# Side-chain substitutions in a minibinder against KdsC

A loop proline, flanked by an arginine and a glutamate, marks the site that this 63-residue minibinder faces on KdsC, the bacterial 3-deoxy-D-manno-octulosonate 8-phosphate phosphatase. However reasonable they look, all structures and binding outcomes here are computed, and none is measured.

Target sequence: MFDLNPQLLSVVKQLKLLILDVDGVLTDGRLFFDDSGKEYKCFHARDGHGIKLLRQTGVEVAVISGRKSNSVTLRMQGLGVELVYQGHENKRAAFAEILQRLALRPEQVAYIGDDILDLPVMRQVGFAVAVQDANFVLKNHAHWQTQTPGGLGAVREVCDLIMQAQGSFDGVLQTYL

Starting binder sequence: MRSPEEEYKRAYEEVLAEVGDEFDEEIVLSVTRSLLARYLLYMGEQGYPEEVEEAFEKYYLGR

Modelled complex:
């Protein structure tokens, strides 16, 4: 599991919400198109399982994407994630709406991003996370950088980290033993 | 490298300037503490573990 110093534990223990970017975070950032212009996304199954486990512990999950994609809608629906904000090029505004809706402070929120468009939200949240292969600028604005690249399990890694820090992993594990 | 106190004040002033007329003290302090936490984690990476621990207790946790 993760080697969490006391300061990092304090930061992560209070989290109530994990917000995810899609492209470059839930996916590896590659765009797939066919000759008709239809776009496809490739999600990692382990990320999905991590999201389900995390939600079982009471930490909510939301998605903010500047793009609109029915595959994201269907994926999140299958994971039970209801807070899906697509077509929001102004991520700061979507973030403010989520805080109001859930009555949360920024300190209670984690955000996983991969590029500079994520910075307006990452600068505000209590636990800002850059995926392993994020734009180099994000390193200086993150509390944590994943060891796993976007779309290859980075989201699962963060879900596991949160559950470890909050002491909730064993309770979830028991439902499978 | 700024002291934790200097960074706390700098971060507070930066956040306050960004909110303007939409001031909400609890939100401003929440964001300020998050920015401070990032800086203190960076300081720990640079080899200041005791100063980081003390500052975290004092400025982040309010102890």
């Amino acid at each position: 599991m993760f080697d969490l110093n006391p300061q990092l534990l304090s930061v992560v223990k209070q989290l109530k919400l994990l917000i995810l970017d899609v492209d470059g975070v839930l996916t590896d950032g590659r765009l797939f198109f066919d000759d008709s212009g239809k776009e496809y996304k490739c999600f990692h199954a382990r990320d999905g399982h991590g999201i389900k486990l995390l939600r079982q512990t009471g930490v909510e999950v939301a998605v903010i994407s500047g793009r609109k994609s029915n595959s994201v809608t269907l994926r999140m629906q299958g994971l039970g994630v209801e807070l899906v904000y697509q077509g929001h090029e102004n991520k700061r505004a979507a973030f403010a709406e989520i805080l109001q809706r859930l009555a949360l402070r920024p300190e209670q929120v984690a955000y996983i991003g991969d590029d500079i468009l994520d910075l307006p939200v990452m600068r505000q949240v209590g636990f800002a996370v850059a995926v392993q292969d994020a734009n180099f600028v994000l390193k200086n604005h993150a509390h944590w950088q994943t060891q796993t690249p976007g779309g290859l399990g980075a989201v699962r890694e963060v879900c596991d980290l949160i559950m470890q820090a909050q002491g909730s992993f064993d309770g979830v594990l028991q439902t499978y033993l | 490298m700024r002291s934790p106190e200097e960074e706390y004040k700098r971060a507070y002033e930066e956040v306050l300037a960004e909110v303007g007329d939409e001031f909400d003290e609890e939100i401003v302090l929440s964001v300020t503490r998050s920015l401070l936490a990032r800086y203190l984690l960076y300081m720990g990476e640079q080899g200041y573990p005791e100063e980081v621990e003390e500052a975290f207790e004092k400025y982040y946790l309010g102890r």

In the starting model, binder helix 2 crosses that proline, Pro106, and continues toward target His143. Helix 1 forms salt bridges with target Arg123, and helix 3 lies against the target's N-terminal helix. Each trial makes one substitution in the running best, which is replaced only when a variant ranks better.

## The Pro106 loop and the N-terminal helix

Trial 1 makes Glu26→Ala in binder helix 2, and the variant ranks far worse than the starting design. The glutamate lies against target Arg105, whereas the alanine variant cannot be placed reliably on the target. A methyl group has neither the reach nor the negative charge to complement an arginine, which may account for the drop.

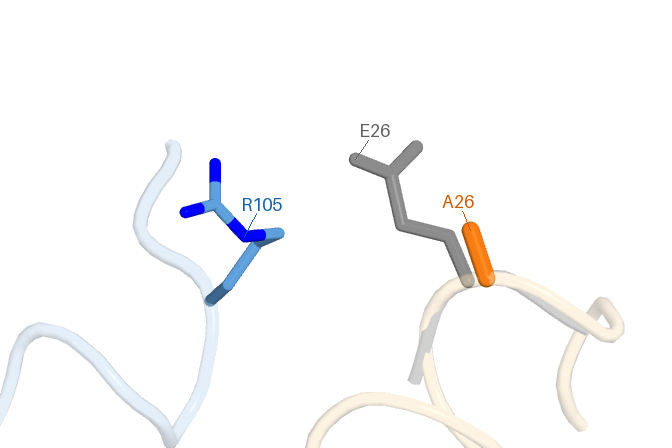
Glu26→Ala laid onto the earlier pose, with the old side chain in gray, the new one in orange and target Arg105 in blue. In every panel, a dashed line is a polar contact in that particular model; the text counts only contacts that most of the models share.

With Phe56→Leu in helix 3, trial 2 is predicted to bind far worse. The phenylalanine ring covers Gln7, Ser10 and Val11 on the target's N-terminal helix, and the leucine variant has no dependable docked position. Leucine is also hydrophobic, so that property alone seems insufficient here, and the ring's breadth or flatness probably matters.

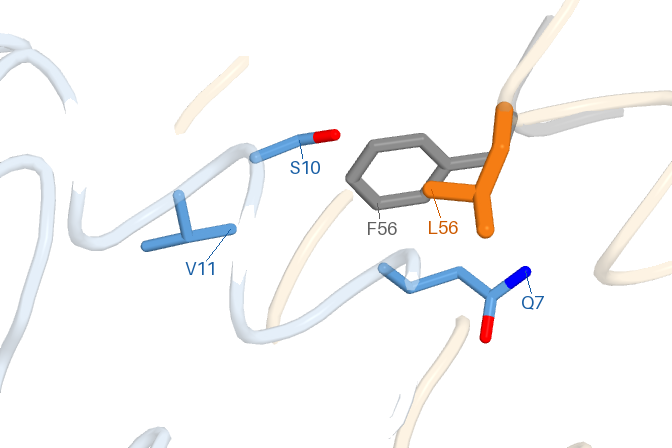
Phe56→Leu laid onto the earlier pose, beside target Gln7, Ser10 and Val11.

Ser34→Ala in helix 2 ranks far worse in trial 3. The serine hydrogen-bonds to the backbone of target Val125, while its own backbone bonds to target His143. Alanine removes only the hydroxyl, yet the binder's placement becomes uncertain. This suggests that the target backbone here is best met by a small polar group.

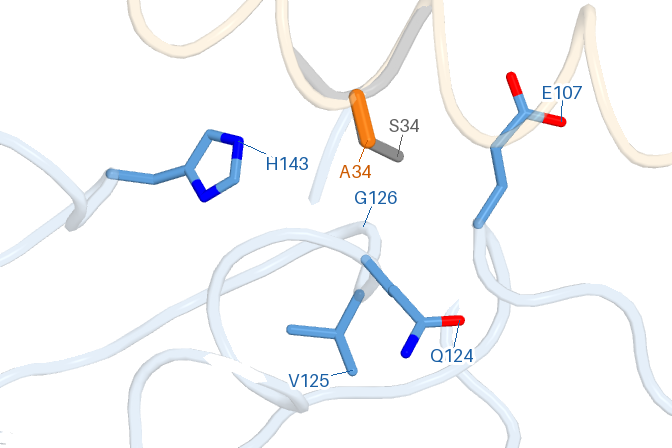
Ser34→Ala laid onto the earlier pose, among target Glu107, Gln124, Val125, Gly126 and His143.

Trial 4, Ser30→His in helix 2, is predicted to bind far worse. The serine nestles against target Pro106 and Glu107 and hydrogen-bonds to the Glu107 backbone. No convincing complex emerges with histidine, whose ring is plausibly too bulky for so close an approach between helix and loop.

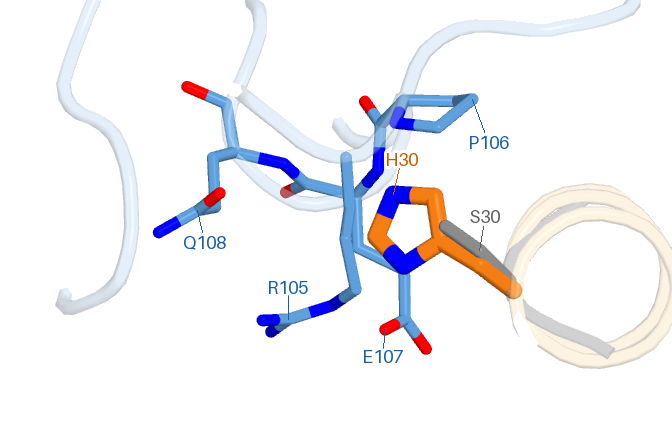
Ser30→His laid onto the earlier pose, next to target Arg105, Pro106, Glu107 and Gln108.

In trial 5, Val31→Thr in helix 2 ranks worse. Valine touches target Pro106 and Gln124, and the threonine model is too uncertain to assign contacts. The two side chains have nearly the same shape, so the likely cost is a hydroxyl replacing a methyl where the proline ring favors a nonpolar neighbor.

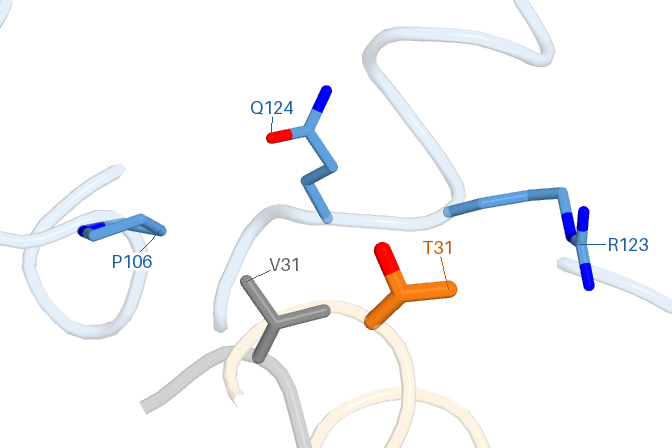
Val31→Thr with target Pro106, Arg123 and Gln124.

Phe56→Asn, in trial 6, is predicted to bind far worse. The ring that spans target Gln7, Ser10 and Val11 gives way to a short amide, and the binder finds no settled position. Asparagine probably offers too little nonpolar surface to cover this face of the helix.

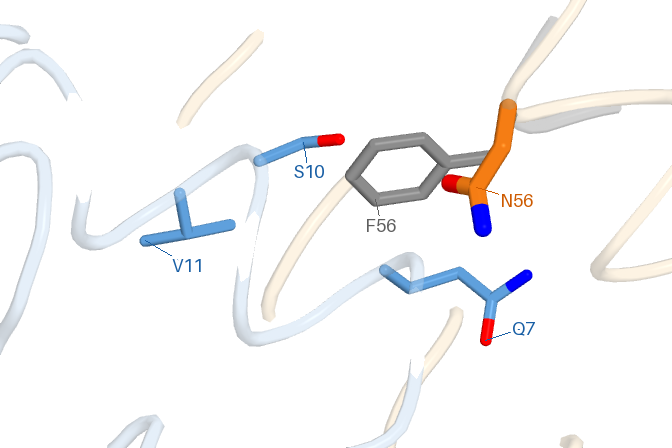
Phe56→Asn laid onto the earlier pose, facing target Gln7, Ser10 and Val11.

Trial 7 tests Phe56→His, which ranks far worse. Nothing well defined replaces the phenylalanine's contacts with target Gln7, Ser10 and Val11. Histidine keeps a flat aromatic ring but is smaller and more polar. Taken with leucine and asparagine, it suggests that the position favors size, flatness and hydrophobicity together.

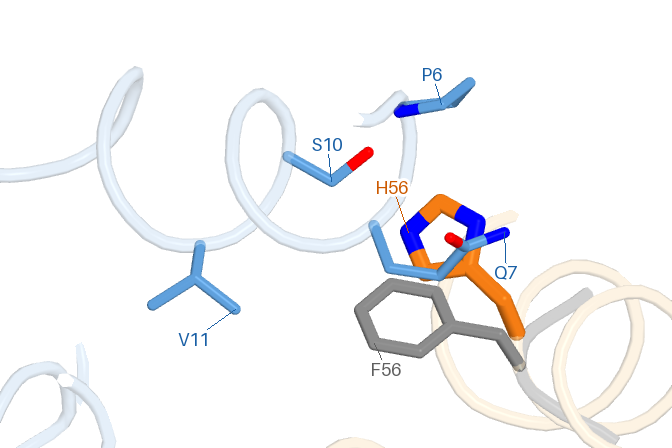
Phe56→His laid onto the earlier pose, near target Pro6, Gln7, Ser10 and Val11.

The trial 8 substitution, Glu53→Leu in helix 3, is predicted to bind far worse. The glutamate only grazes target Gln7, yet the leucine variant cannot be docked with any certainty. The contacts do not explain so large an effect. The starting design remains the running best.

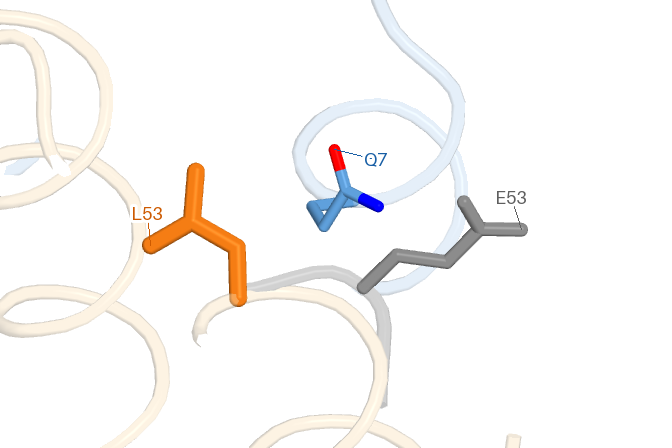
Glu53→Leu laid onto the earlier pose, with target Gln7.

## The interface edges at Arg92 and Asn5

Trial 9 makes Val19→Phe in helix 1, and the variant ranks better. Valine has no lasting contact with the target, whereas phenylalanine reaches target Arg92 and Gln124. Binder Phe23 also comes into contact with Gln124. Arginine and glutamine have nonpolar stems beneath their polar tips, and the ring probably helps by covering such surface. Phe19 is carried forward.

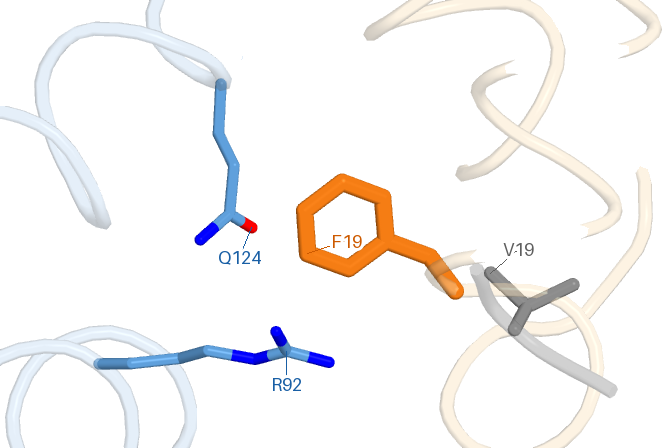
Val19→Phe with target Arg92 and Gln124.

Gly44→Leu in helix 2 is predicted to bind better in trial 10. Glycine makes no consistent target contact, while leucine rests against target Asn5. Binder Tyr60 also regains the contact with target Val11 seen in the starting model. The added surface may explain the gain, as may leucine's greater preference for a helix. The running best now carries Val19→Phe/Gly44→Leu.

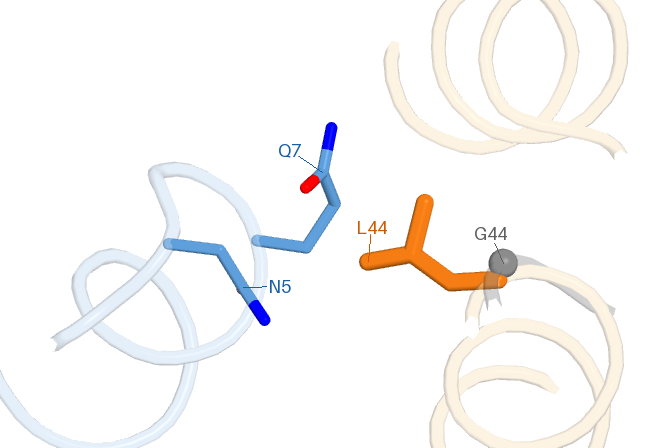
Gly44→Leu with target Asn5 and Gln7.

## The surface around Gln124

In trial 11, Ser34→Thr ranks far worse. In the running best, the serine shows only its backbone hydrogen bond to target His143. Threonine keeps that bond, adds one to the backbone of target Gln124, and touches Glu107, Val125 and Gly126. These added contacts do not explain the decline, though the branched side chain may crowd a narrow space.

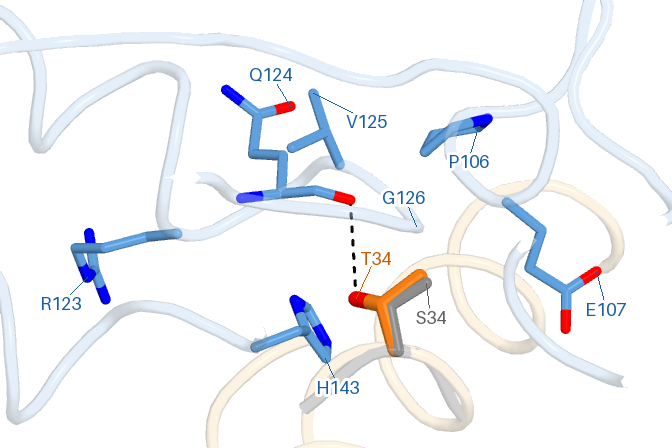
Ser34→Thr among target residues including Glu107, Gln124, Val125, Gly126 and His143.

Trial 12, Phe19→His, is predicted to bind far worse. Phenylalanine leans on target Arg92 and Gln124, and with histidine the arrangement of the complex is unresolved. Since valine also ranks below phenylalanine, this position appears to need both reach and a nonpolar face.

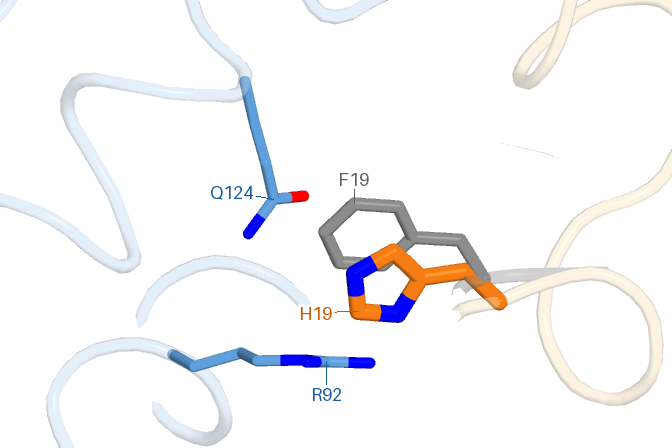
Phe19→His laid onto the earlier pose, beside target Arg92 and Gln124.

With Ile27→Trp in helix 2, trial 13 ranks better. Isoleucine touches target Arg105 and Pro106. Tryptophan keeps Pro106, extends to Phe95, Ala96 and Leu99 on a target helix, and hydrogen-bonds to Gln124. An indole seems well matched to this spot, with a broad face for the hydrophobic patch and an NH for its polar border.

Nearby contacts rearrange too. Binder Phe23 moves from target Gln124 to Ala96, and binder Glu26 gains a salt bridge with target Arg105. Binder Ser30 no longer touches Arg105, and binder Glu14 loses its salt bridge with target Arg123. Trp27 joins Phe19 and Leu44 in the running best.

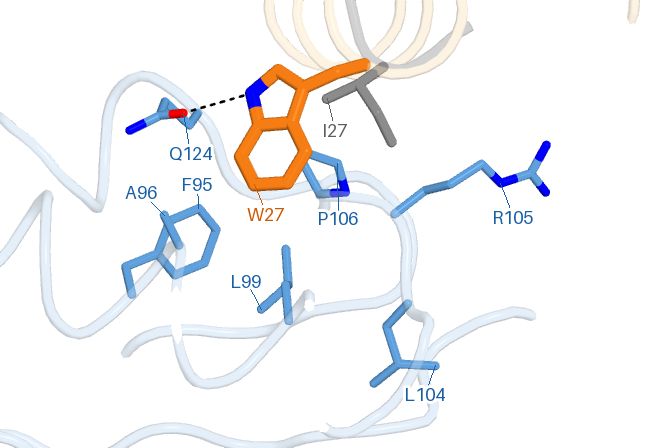
Ile27→Trp with target residues including Phe95, Ala96, Leu99, Pro106 and Gln124.

## The N-terminal helix and the loops at Glu107 and His143

Phe56→Ser is predicted to bind worse in trial 14. Serine trades the ring's coverage of target Gln7, Ser10 and Val11 for a hydrogen bond to Gln7, and binder Tyr60 loses its bond to target Gln14. Binder Ser34 gains bonds to the target backbone at Gln124, Val125 and Gly126, apparently without making up the difference. The drop is milder than for the other Phe56 substitutions, perhaps because the rest of the interface is now broader.

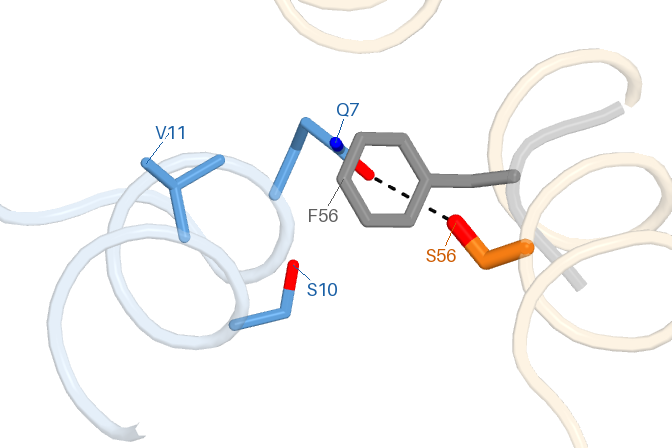
Phe56→Ser with target Gln7, Ser10 and Val11.

Trial 15 makes Leu41→Gln in helix 2, which ranks worse. Leucine contacts target Leu8 and His143. Glutamine keeps Leu8 and hydrogen-bonds to target Asn5 but leaves His143. Elsewhere, binder Ser34 gains a bond to the target's Gly126 backbone, and binder Ser30 loses one to target Glu107. The new polar contacts seem to be worth less than leucine's nonpolar fit.

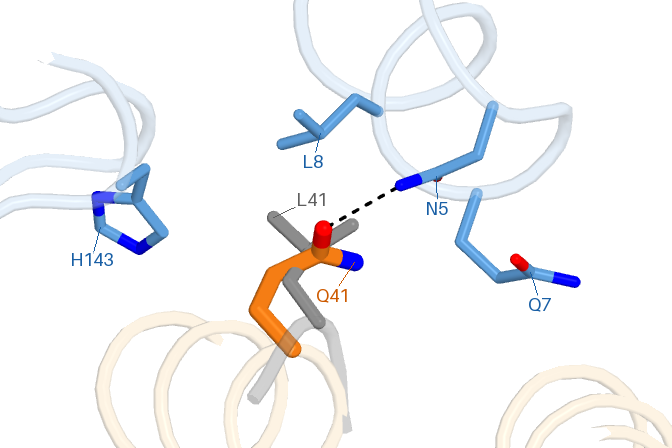
Leu41→Gln with target Asn5, Gln7, Leu8 and His143.

In trial 16, Arg33→Asn in helix 2 is predicted to bind far worse. The arginine lies along target Glu107 and forms a salt bridge with it, despite the nearby positive charge of target Arg105. The asparagine variant yields no trustworthy placement. Losing the reach and attraction to Glu107 probably outweighs any relief from repulsion.

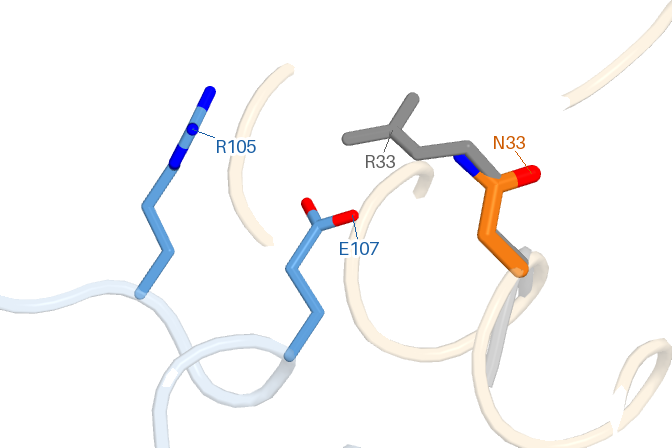
Arg33→Asn laid onto the earlier pose, beside target Arg105 and Glu107.

Tyr60→Phe in helix 3 ranks far worse in trial 17. Tyrosine touches target Val11 and hydrogen-bonds to Gln14. Without the hydroxyl, the binder sits differently and the ring meets target Asp170 instead. The Gln14 bond may therefore help hold helix 3 in register.

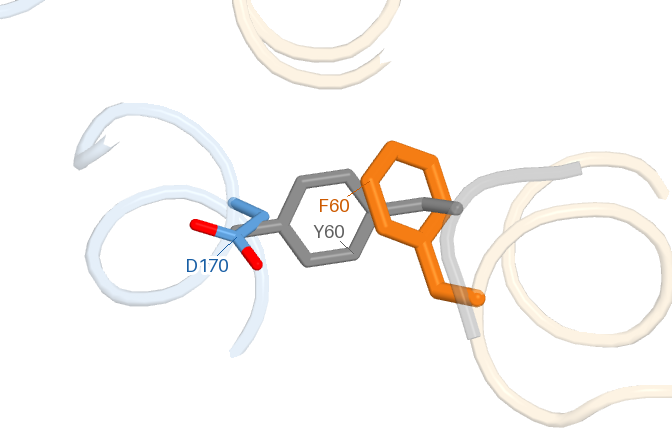
Tyr60→Phe with target Asp170, the old binder laid onto the new pose.

Trial 18, Ser34→Glu, is predicted to bind far worse. The serine's backbone bonds to target His143, while the glutamate variant has no clear binding mode. A long, charged side chain probably fits poorly so near the target backbone. Alongside alanine and threonine, this points to a preference for a small, unbranched residue with a hydroxyl, although serine's hydrogen bonds vary between models.

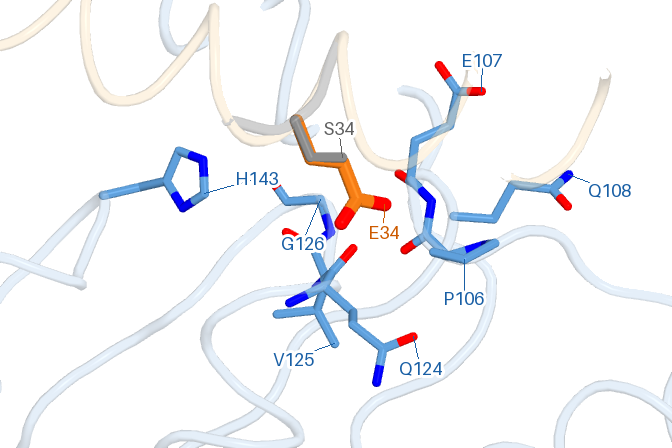
Ser34→Glu laid onto the earlier pose, among target residues including Glu107, Gln124, Val125, Gly126 and His143.

## The whole interface

The best design overall comes from trial 13. It carries Val19→Phe/Ile27→Trp/Gly44→Leu, ranks far better than the start, and has a confidently predicted interface.

Final binder sequence: MRSPEEEYKRAYEEVLAEFGDEFDEEWVLSVTRSLLARYLLYMLEQGYPEEVEEAFEKYYLGR

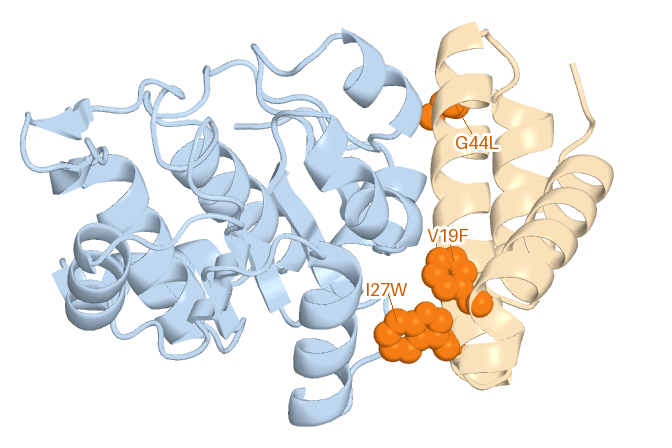
The final complex, with the target in pale blue, the binder in pale orange and the side chains that differ from the start as orange spheres.

Along binder helix 2, the predictions favor small residues where the chains come close: serine at 30 and 34, and nonpolar valine at 31. They favor complementary charges on either side of target Pro106, with binder Glu26 facing Arg105 and binder Arg33 facing Glu107. Binder Arg38 contacts the target from Asn140 to His143, and binder Glu18 and Glu22 form salt bridges with target arginines, but no trial tests these positions.

Around this center, the predictions favor large, mostly nonpolar binder side chains. Tryptophan at 27 covers target Phe95, Ala96 and Leu99, phenylalanine at 19 meets Arg92 and Gln124, and leucines at 41 and 44 extend the interface toward the target's N terminus. The target's N-terminal helix is best met by phenylalanine at 56 and tyrosine, with its hydroxyl, at 60.

The predictions disfavor added bulk at binder positions 30 and 34, loss of the hydroxyl at 34 or 60, short neutral residues at 26 and 33, and polar replacements at 19, 31, 41 and 56, even where these add a hydrogen bond. They also disfavor leucine in place of Glu53, so a residue with little target contact is not necessarily free to change.